The target was a dehydratase from Actinomycetes, and the binder was a 79-residue minibinder.

Target sequence: MSEQRIIQQRGLYLDEIEVGAVYRHAPGRTVTEADNVGFTTLTMNTQSLHLDAHWAAQQPFGRPLVNSMLTLSTLVGASVAQLTQGTIVANLGFEAVSFPHPLFHGDTLYSESEILDTRPSGSRPGQGIARIRHRGRNQEGTVVAECVRSVMLWVSEEAHRSGTAEGTSGGSA

Starting binder sequence: SEAEKKAKGEEIHKVLNDLSMAELRQLDQEHAALLAKASGEQQEAIRAEYRAKRRAVYDKFNGYYKQVAAKYGEPDSDQ

The two are predicted to dock like this:
Amino acid sequence: MSEQRIIQQRGLYLDEIEVGAVYRHAPGRTVTEADNVGFTTLTMNTQSLHLDAHWAAQQPFGRPLVNSMLTLSTLVGASVAQLTQGTIVANLGFEAVSFPHPLFHGDTLYSESEILDTRPSGSRPGQGIARIRHRGRNQEGTVVAECVRSVMLWVSEEAHRSGTAEGTSGGSA
Amino acid sequence: SEAEKKAKGEEIHKVLNDLSMAELRQLDQEHAALLAKASGEQQEAIRAEYRAKRRAVYDKFNGYYKQVAAKYGEPDSDQ
């Protein structure tokens, strides 16, 4: 009885997921001007709508718009701790990406996810594919972003351990 | 030929994908119906049964995929 019990933070395996349930992620993330300018310039986007408050003041929204790629990245990133942390194999792709309403500096993004369906992987034993609808809302409940993406996840902790142990054992021969 | 063998394997793999999705969708629909009728104290047991049934479907189809790979070779992709 000399060792302390260690509880590792992780996301979910496919056998822990409930299809149709909505996972409401925490924390929300307030998006600042520094975030928007930093992300936009980091990704080489020169758009005045995101970077030039004087120019943006003369456009229909009247102020700089948060870069939709920053919004999408944050939407997915906010789901990681609860859903996929350490249980993901791969991000497979996106479909149905949309930005129904704008996000502005000082707004807070709240992320939620629904698992639409799952299936086993035919080519990767002990793994499967989940289709996840990610939806982002501002502090007023307005949807500002949504997407559907496919991710490869381990089916269970047992499958995960077996899958990584086989890779290690294969290296010894 | 090897090309015909691989093409057959890909065809069977696609059928298995469709069957596994159909079986999981039926389980998901049945689960939603059970939850809609359940009291709060029944819901934990219903969710535990659902997870067990889904895991059984994954295990069953993983076995089928292994048999197809052994007979016809590894598939090119998950579709």

All structures and binding outcomes described here were predicted from computed models of the interface, not measured.

The first variant changed proline 75 to tyrosine in the binder's C-terminal loop, where the proline lay against target Ser123. The mutation was predicted to be harmless, and the starting design remained the parent. The tyrosine only grazed Ser123. Elsewhere, binder Arg51 formed salt bridges with target Asp15 and Glu16, and binder Asp78 made a backbone hydrogen bond to target Arg119, without net benefit.

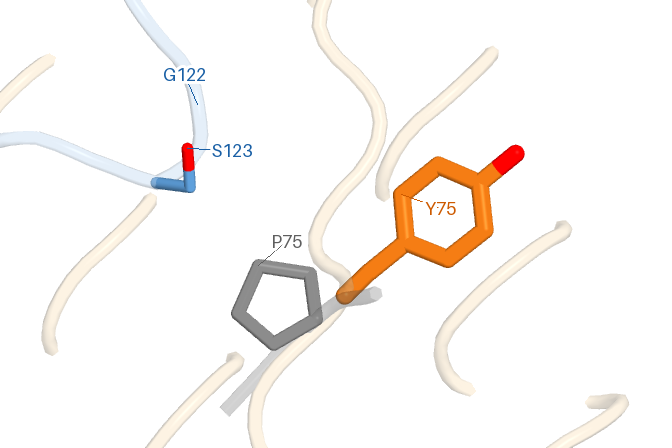
Proline 75 to tyrosine beside target Gly122 and Ser123, with the old side chain in gray, the new one in orange and target residues in blue. Only one of the repeated predictions is pictured each time, with dashes for its possible hydrogen bonds; the description keeps to bonds found in a majority of the models.

In the binder's second helix, tyrosine 65 was mutated to alanine. Its ring had rested on target Pro120, Ser121 and Gly122, where a strand runs into a loop. Predicted binding was weaker, and the parent was kept. The variant could not be placed reliably on the target, plausibly because a methyl group cannot cover this stretch of small residues as an aromatic ring does.

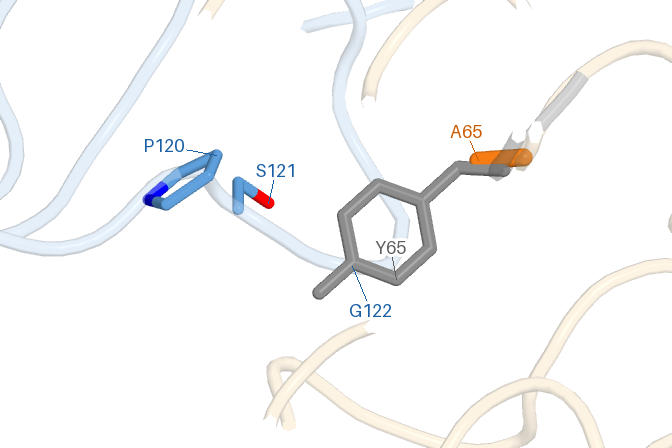
Tyrosine 65 to alanine, with target Pro120, Ser121 and Gly122.

Histidine 31, in the first helix, was changed to arginine. The histidine had packed against target Glu18 and hydrogen-bonded to it. This mutation was expected to enhance affinity greatly, and the variant became the parent. Arg31 stayed against Glu18 but hydrogen-bonded to the backbone of target Ile17, suggesting that a long hydrogen-bond donor suited this acidic loop. Binder Met21 also reached target Asp117, and binder Arg51 paired with target Asp15 while lying near the like-charged target Arg10. Binder Tyr50 lost its contacts with target Glu18 and Val19, and binder Arg55 its salt bridge to target Glu158.

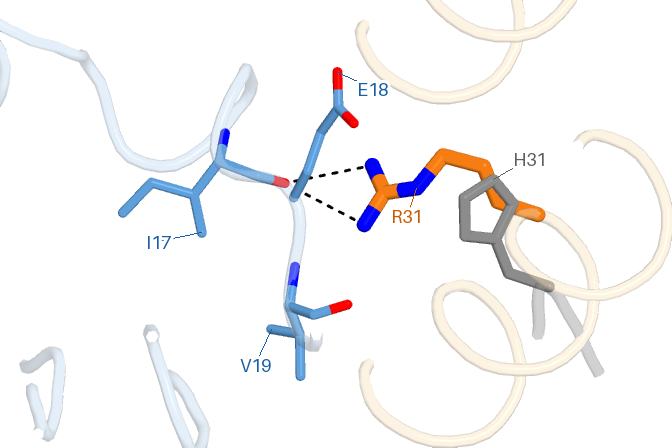
Histidine 31 to arginine, with target Ile17, Glu18 and Val19.

One helical turn further on, leucine 35 was mutated to valine. The leucine had only brushed target Glu18. The variant was a much poorer predicted binder and was discarded. Val35 made no lasting contact, binder Arg31 moved its hydrogen bond from the backbone of target Ile17 to that of Val19, and binder Arg54 came away from target Asp15. Leucine may have helped to position Arg31, and the β-branched valine is also less suited to a helix.

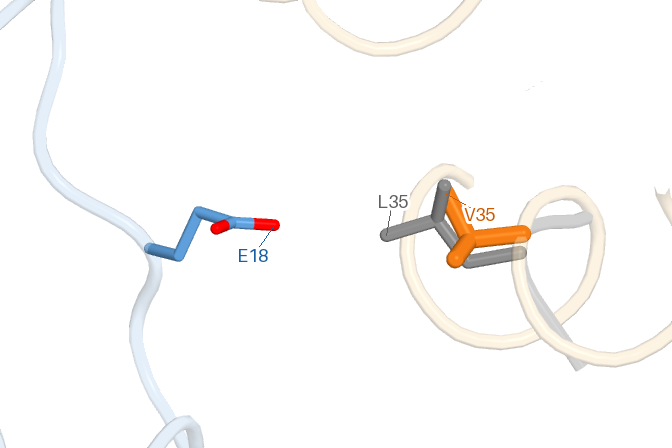
Leucine 35 to valine, with target Glu18.

At the binder's C terminus, aspartate 78 to isoleucine was combined with glutamine 79 to aspartate. Asp78 had hydrogen-bonded to target Ser121 and the Gly122 backbone, while Gln79 made a backbone hydrogen bond to target Arg119. Predicted binding was essentially unchanged, and neither mutation was retained. Ile78 hardly met the target, but Asp79 bonded to Ser121, Gly122 and Ser123, packed against Ile129 and added a salt bridge to its backbone bond with Arg119. The new aspartate appeared to take over the role of the old one.

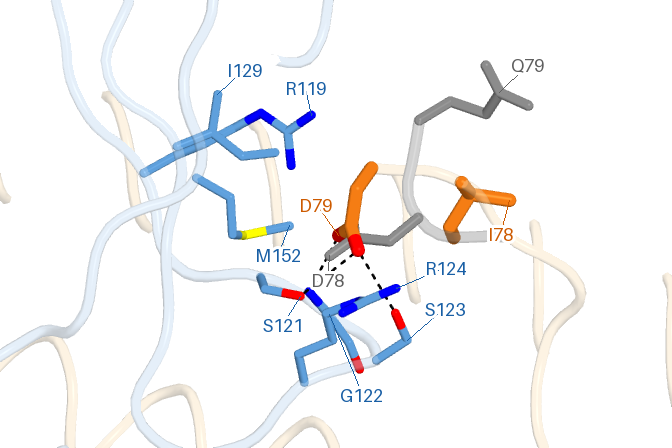
Aspartate 78 to isoleucine and glutamine 79 to aspartate, with target residues including Arg119, Ser121, Gly122, Ser123 and Ile129.

Another variant paired arginine 31 to lysine with arginine 55 to valine. Arg31 had bonded to the backbone of target Ile17, and Arg55, in the second helix, had packed against target Asp15 and Ser156 and formed a salt bridge with Asp15. The pair was predicted to be harmful and was dropped. Lys31 only skimmed Ile17 and Glu18, while Val55 touched Asp15 without any charge to offer it. Either lost polar interaction could have been responsible.

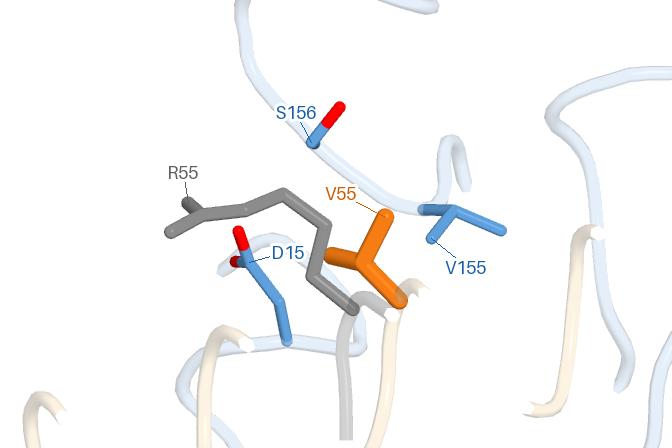
Arginine 55 to valine, with target Asp15, Val155 and Ser156.

Alanine 70, a second-helix residue with no stable target contact, was mutated to glutamate. No change in affinity was expected, and the parent stood. The glutamate also stayed clear of the target, which probably explained why the added charge was tolerated.

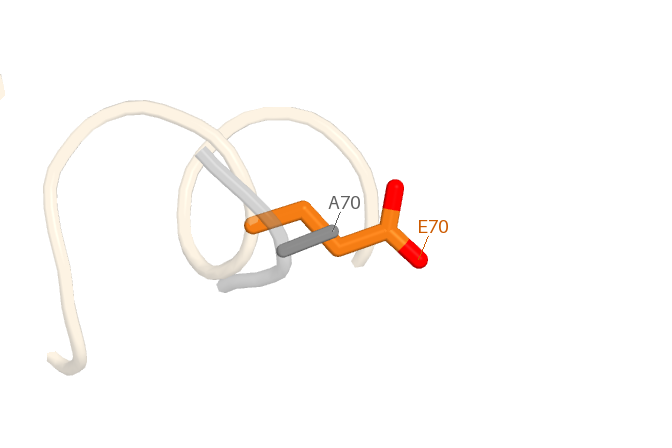
Alanine 70 to glutamate, with no target residue near enough to be drawn.

The terminal glutamine 79, which hydrogen-bonded through its backbone to target Arg119, was changed to glycine. This was predicted to be harmless but was not carried forward. Glycine made the same bond, as expected for an interaction that needs no side chain.

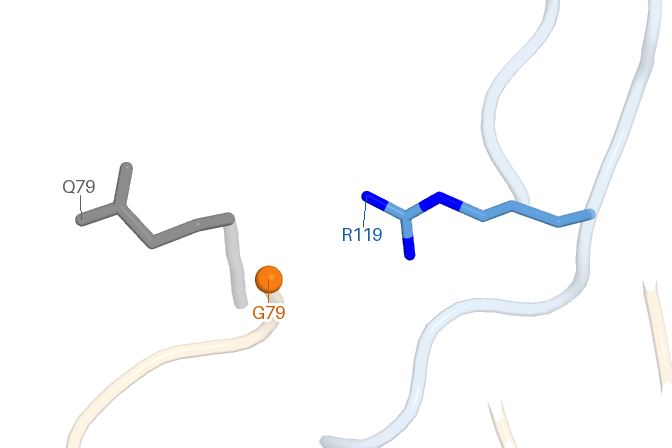
Glutamine 79 to glycine, with target Arg119.

In the middle of the second helix, tyrosine 58 was mutated to glutamine. The tyrosine had packed against target Leu14, Arg119, Pro120 and Val155 and hydrogen-bonded to Thr118. Predicted binding was far weaker, and the mutation was rejected. No dependable model of the complex emerged. Glutamine can form hydrogen bonds, but it presumably could not replace the broad ring that filled this largely nonpolar site.

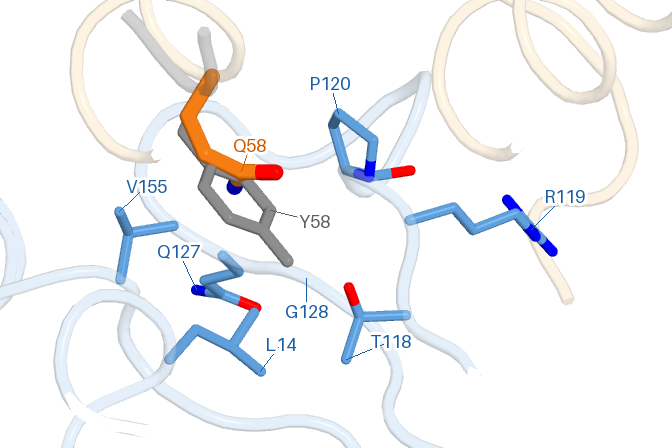
Tyrosine 58 to glutamine, with target residues including Leu14, Thr118, Arg119, Pro120 and Val155.

Leucine 24 to methionine altered a first-helix residue that lightly touched target Thr118, Arg119 and Pro120. The mutation was expected to reduce affinity sharply and was not kept. The variant's position on the target was uncertain. The leucine's sparse contacts did not explain so large an effect, although its branched shape may have supported packing between the binder's helices.

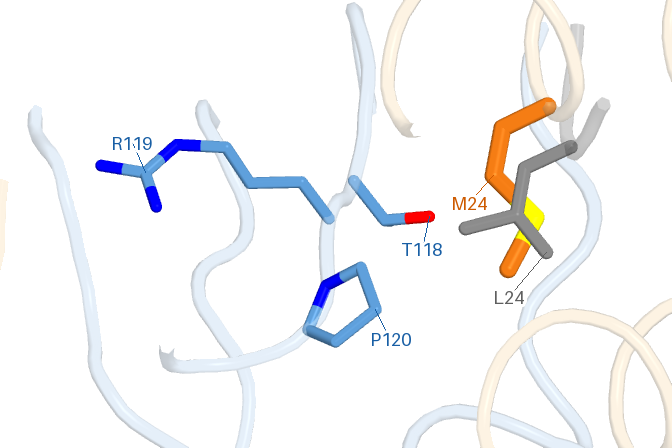
Leucine 24 to methionine, with target Thr118, Arg119 and Pro120.

Arginine 51 to aspartate and arginine 55 to lysine were introduced together in the second helix. Arg51 had formed salt bridges with target Asp15 and Glu16, close to target Arg10, and Arg55 had also paired with Asp15. The result was a far poorer predicted binder, leaving the parent in place. No binding mode could be assigned with confidence. Repulsion between Asp51 and the acidic target helix was a likely cause, but a contribution from Lys55 could not be excluded.

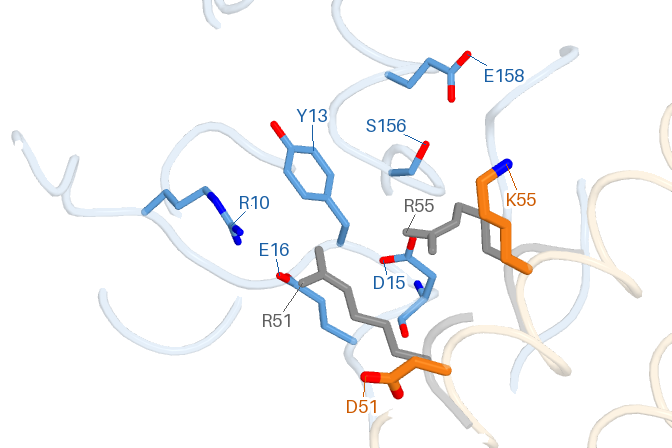
Arginine 51 to aspartate and arginine 55 to lysine, with target residues including Arg10, Asp15, Glu16 and Ser156.

The next variant carried histidine 13 to asparagine, in the first helix, and glycine 63 to proline, in the second. His13 had rested on target Gly122, whereas Gly63 made no regular contact. Together they were predicted to be harmless, and neither was adopted. Asn13 only brushed Gly122, and Pro63 stayed off the target. New packing by binder Asn17, Glu74 and Pro75 against target Arg119, Ser123 and Gly122, respectively, may have offset any loss. The contacts did not explain why a proline was tolerated in the helix.

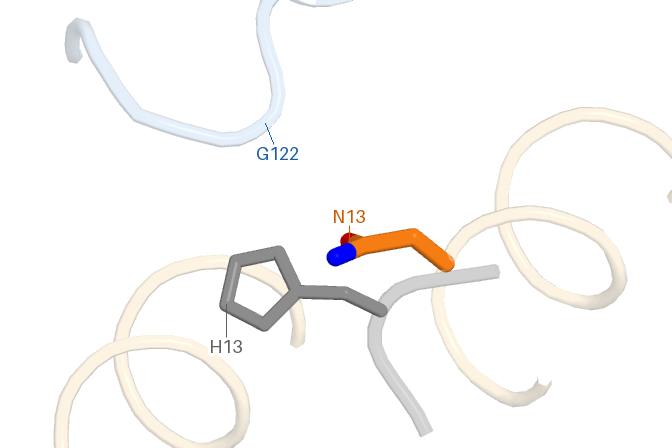
Histidine 13 to asparagine, with target Gly122.

Arginine 31, which lay along target Glu18 and bonded to the Ile17 backbone, was mutated to asparagine. This was predicted to be very harmful, so arginine was retained. Asn31 scarcely reached Glu18 and made no bond to Ile17, probably because it was too short. Binder Arg51 also lost its salt bridges to target Asp15 and Glu16, although binder Arg55 regained one with target Glu158.

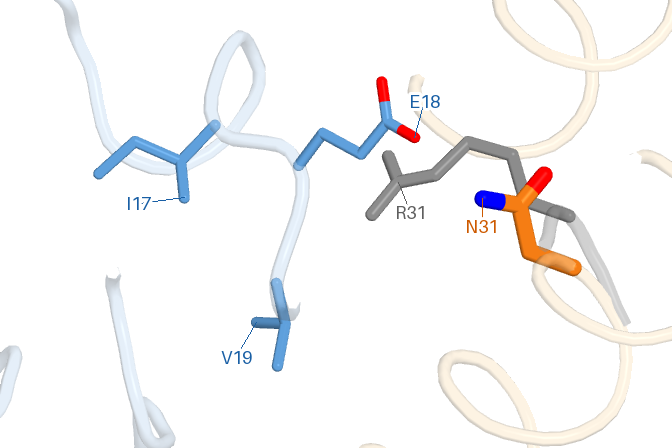
Arginine 31 to asparagine, with target Ile17, Glu18 and Val19.

In the first helix, methionine 21 was changed to leucine. The methionine had lain against Asp117 and Arg119 on the target strand. Predicted binding was about the same, and the parent was unchanged. Leucine touched only Asp117, suggesting that the contact with Arg119 from this position mattered little.

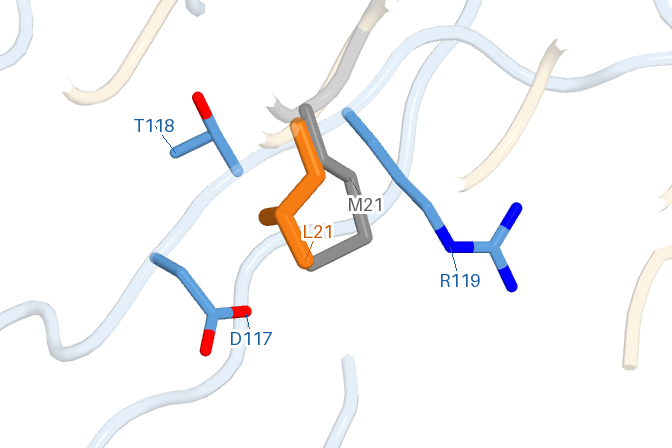
Methionine 21 to leucine, with target Asp117, Thr118 and Arg119.

Arginine 51 to glutamine was combined with asparagine 62 to histidine, both in the second helix. Arg51 had paired with target Asp15 and Glu16 near target Arg10, and Asn62 had packed against target Pro125. The variant was a better predicted binder and became the parent. Gln51 still packed against both acidic residues and hydrogen-bonded to Asp15, with no positive charge beside Arg10. His62 fitted against target Pro120, Pro125 and Gly126 and hydrogen-bonded to the backbone of Ser121, Gly126 and Gln127. Relief of repulsion, a closer fit to the loop, or both could have produced the gain.

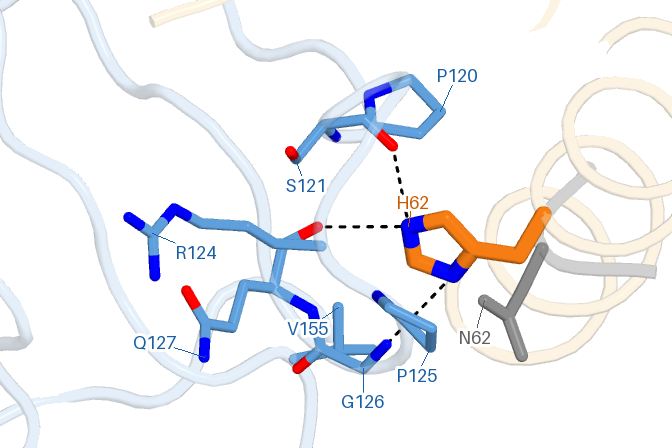
Asparagine 62 to histidine, with target residues including Pro120, Ser121, Pro125, Gly126 and Gln127.

Asparagine 17, a first-helix residue in glancing contact with target Arg119, was mutated to arginine. The mutation was predicted to be helpful and was carried into the parent. Arg17 packed against Arg119 despite their like charges. Arginines can lie together through their long aliphatic stems and flat guanidinium groups, so the added contact surface may have outweighed the repulsion.

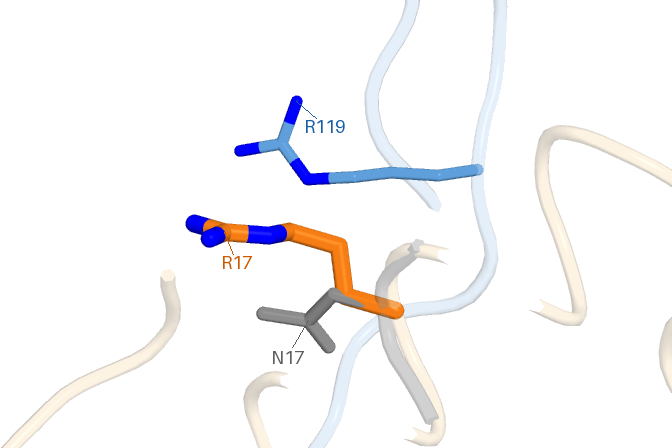
Asparagine 17 to arginine, with target Arg119.

On this background, arginine 31 was changed to tyrosine. The arginine had still been packed against target Glu18 and bonded to the Ile17 backbone. Predicted binding was weaker, and the variant was set aside. Tyr31 found no stable contact and binder Gln51 left target Glu16, although binder Tyr50 returned to Glu18. Like histidine, lysine and asparagine, tyrosine did not bond to Ile17, suggesting that arginine's combination of reach and hydrogen-bond geometry mattered more than bulk alone.

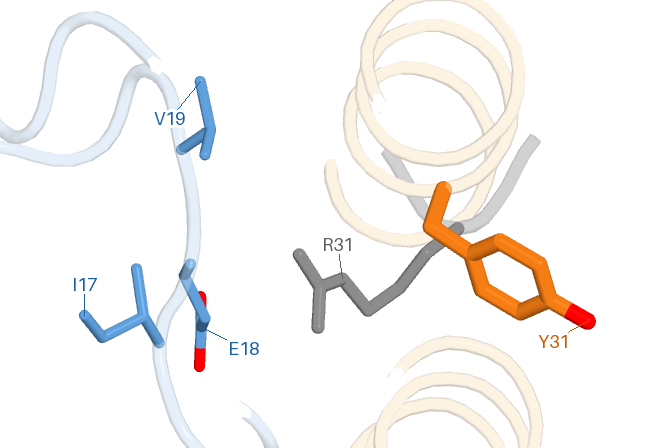
Arginine 31 to tyrosine, with target Ile17, Glu18 and Val19.

In the C-terminal loop, aspartate 78 was mutated to tyrosine. The aspartate had hydrogen-bonded to target Ser121 and Ser123 and to the backbone of Gly122 and Ser123. Affinity was expected to stay much the same, and the parent was kept. Tyr78 packed against target Leu92, Arg124 and Met152 while its backbone bonded to both serines. Binder Gln79 also gained contacts with target Leu92, Arg119 and Ser121. The tail appeared to have traded one set of interactions for another of similar value.

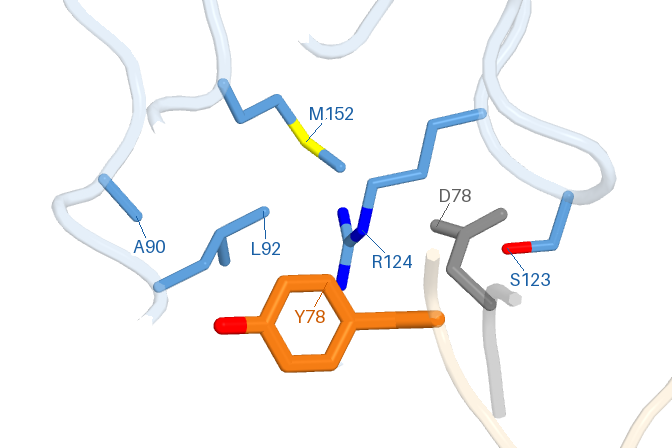
Aspartate 78 to tyrosine, with the old binder laid onto the new pose, near target residues including Leu92, Ser123, Arg124 and Met152.

The best design carried histidine 31 to arginine, arginine 51 to glutamine, asparagine 62 to histidine and asparagine 17 to arginine. Its interface was modeled with confidence, and its predicted binding was much stronger than that of the starting design.

Final binder sequence: SEAEKKAKGEEIHKVLRDLSMAELRQLDQERAALLAKASGEQQEAIRAEYQAKRRAVYDKFHGYYKQVAAKYGEPDSDQ

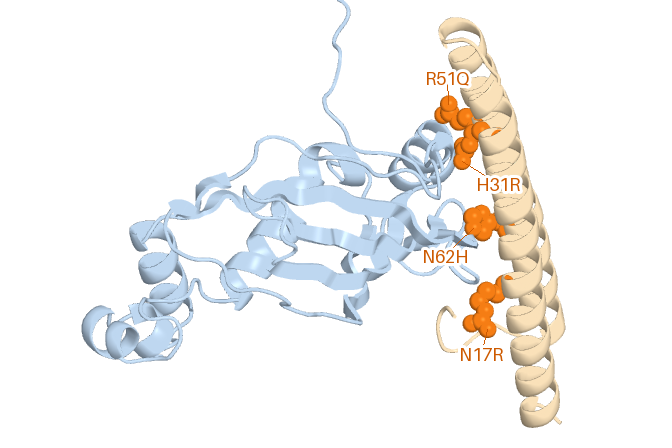
The final complex, with the target in pale blue, the binder in pale orange and side chains that differ from the start as orange spheres.

Overall, the predictions favored a binder that engaged two regions of the target. Along the strand and loop from target Asp117 to Gln127, they favored aromatic rings at binder positions 58 and 65, with Tyr58 also reaching target Leu14 and Val155, and an arginine at position 17 against target Arg119. At the acidic stretch from target Asp15 to Glu18, they favored hydrogen-bond donors, above all binder Arg31 directed at the Ile17 backbone. Binder Gln51, neutral and polar beside target Asp15, and His62, bonded to the target loop backbone, were favored as a pair. Binder Arg55 was best kept opposite Asp15, although it was never changed alone.

The predictions argued against removing either tyrosine ring, replacing Arg31, or placing a negative charge at position 51, the last seen only alongside a second mutation. They also favored leaving binder Leu24 and Leu35 intact despite their slight target contacts. Binder positions 13, 21, 63 and 70 and the C-terminal loop tolerated the mutations tried, but extra contacts from that loop brought no predicted gain.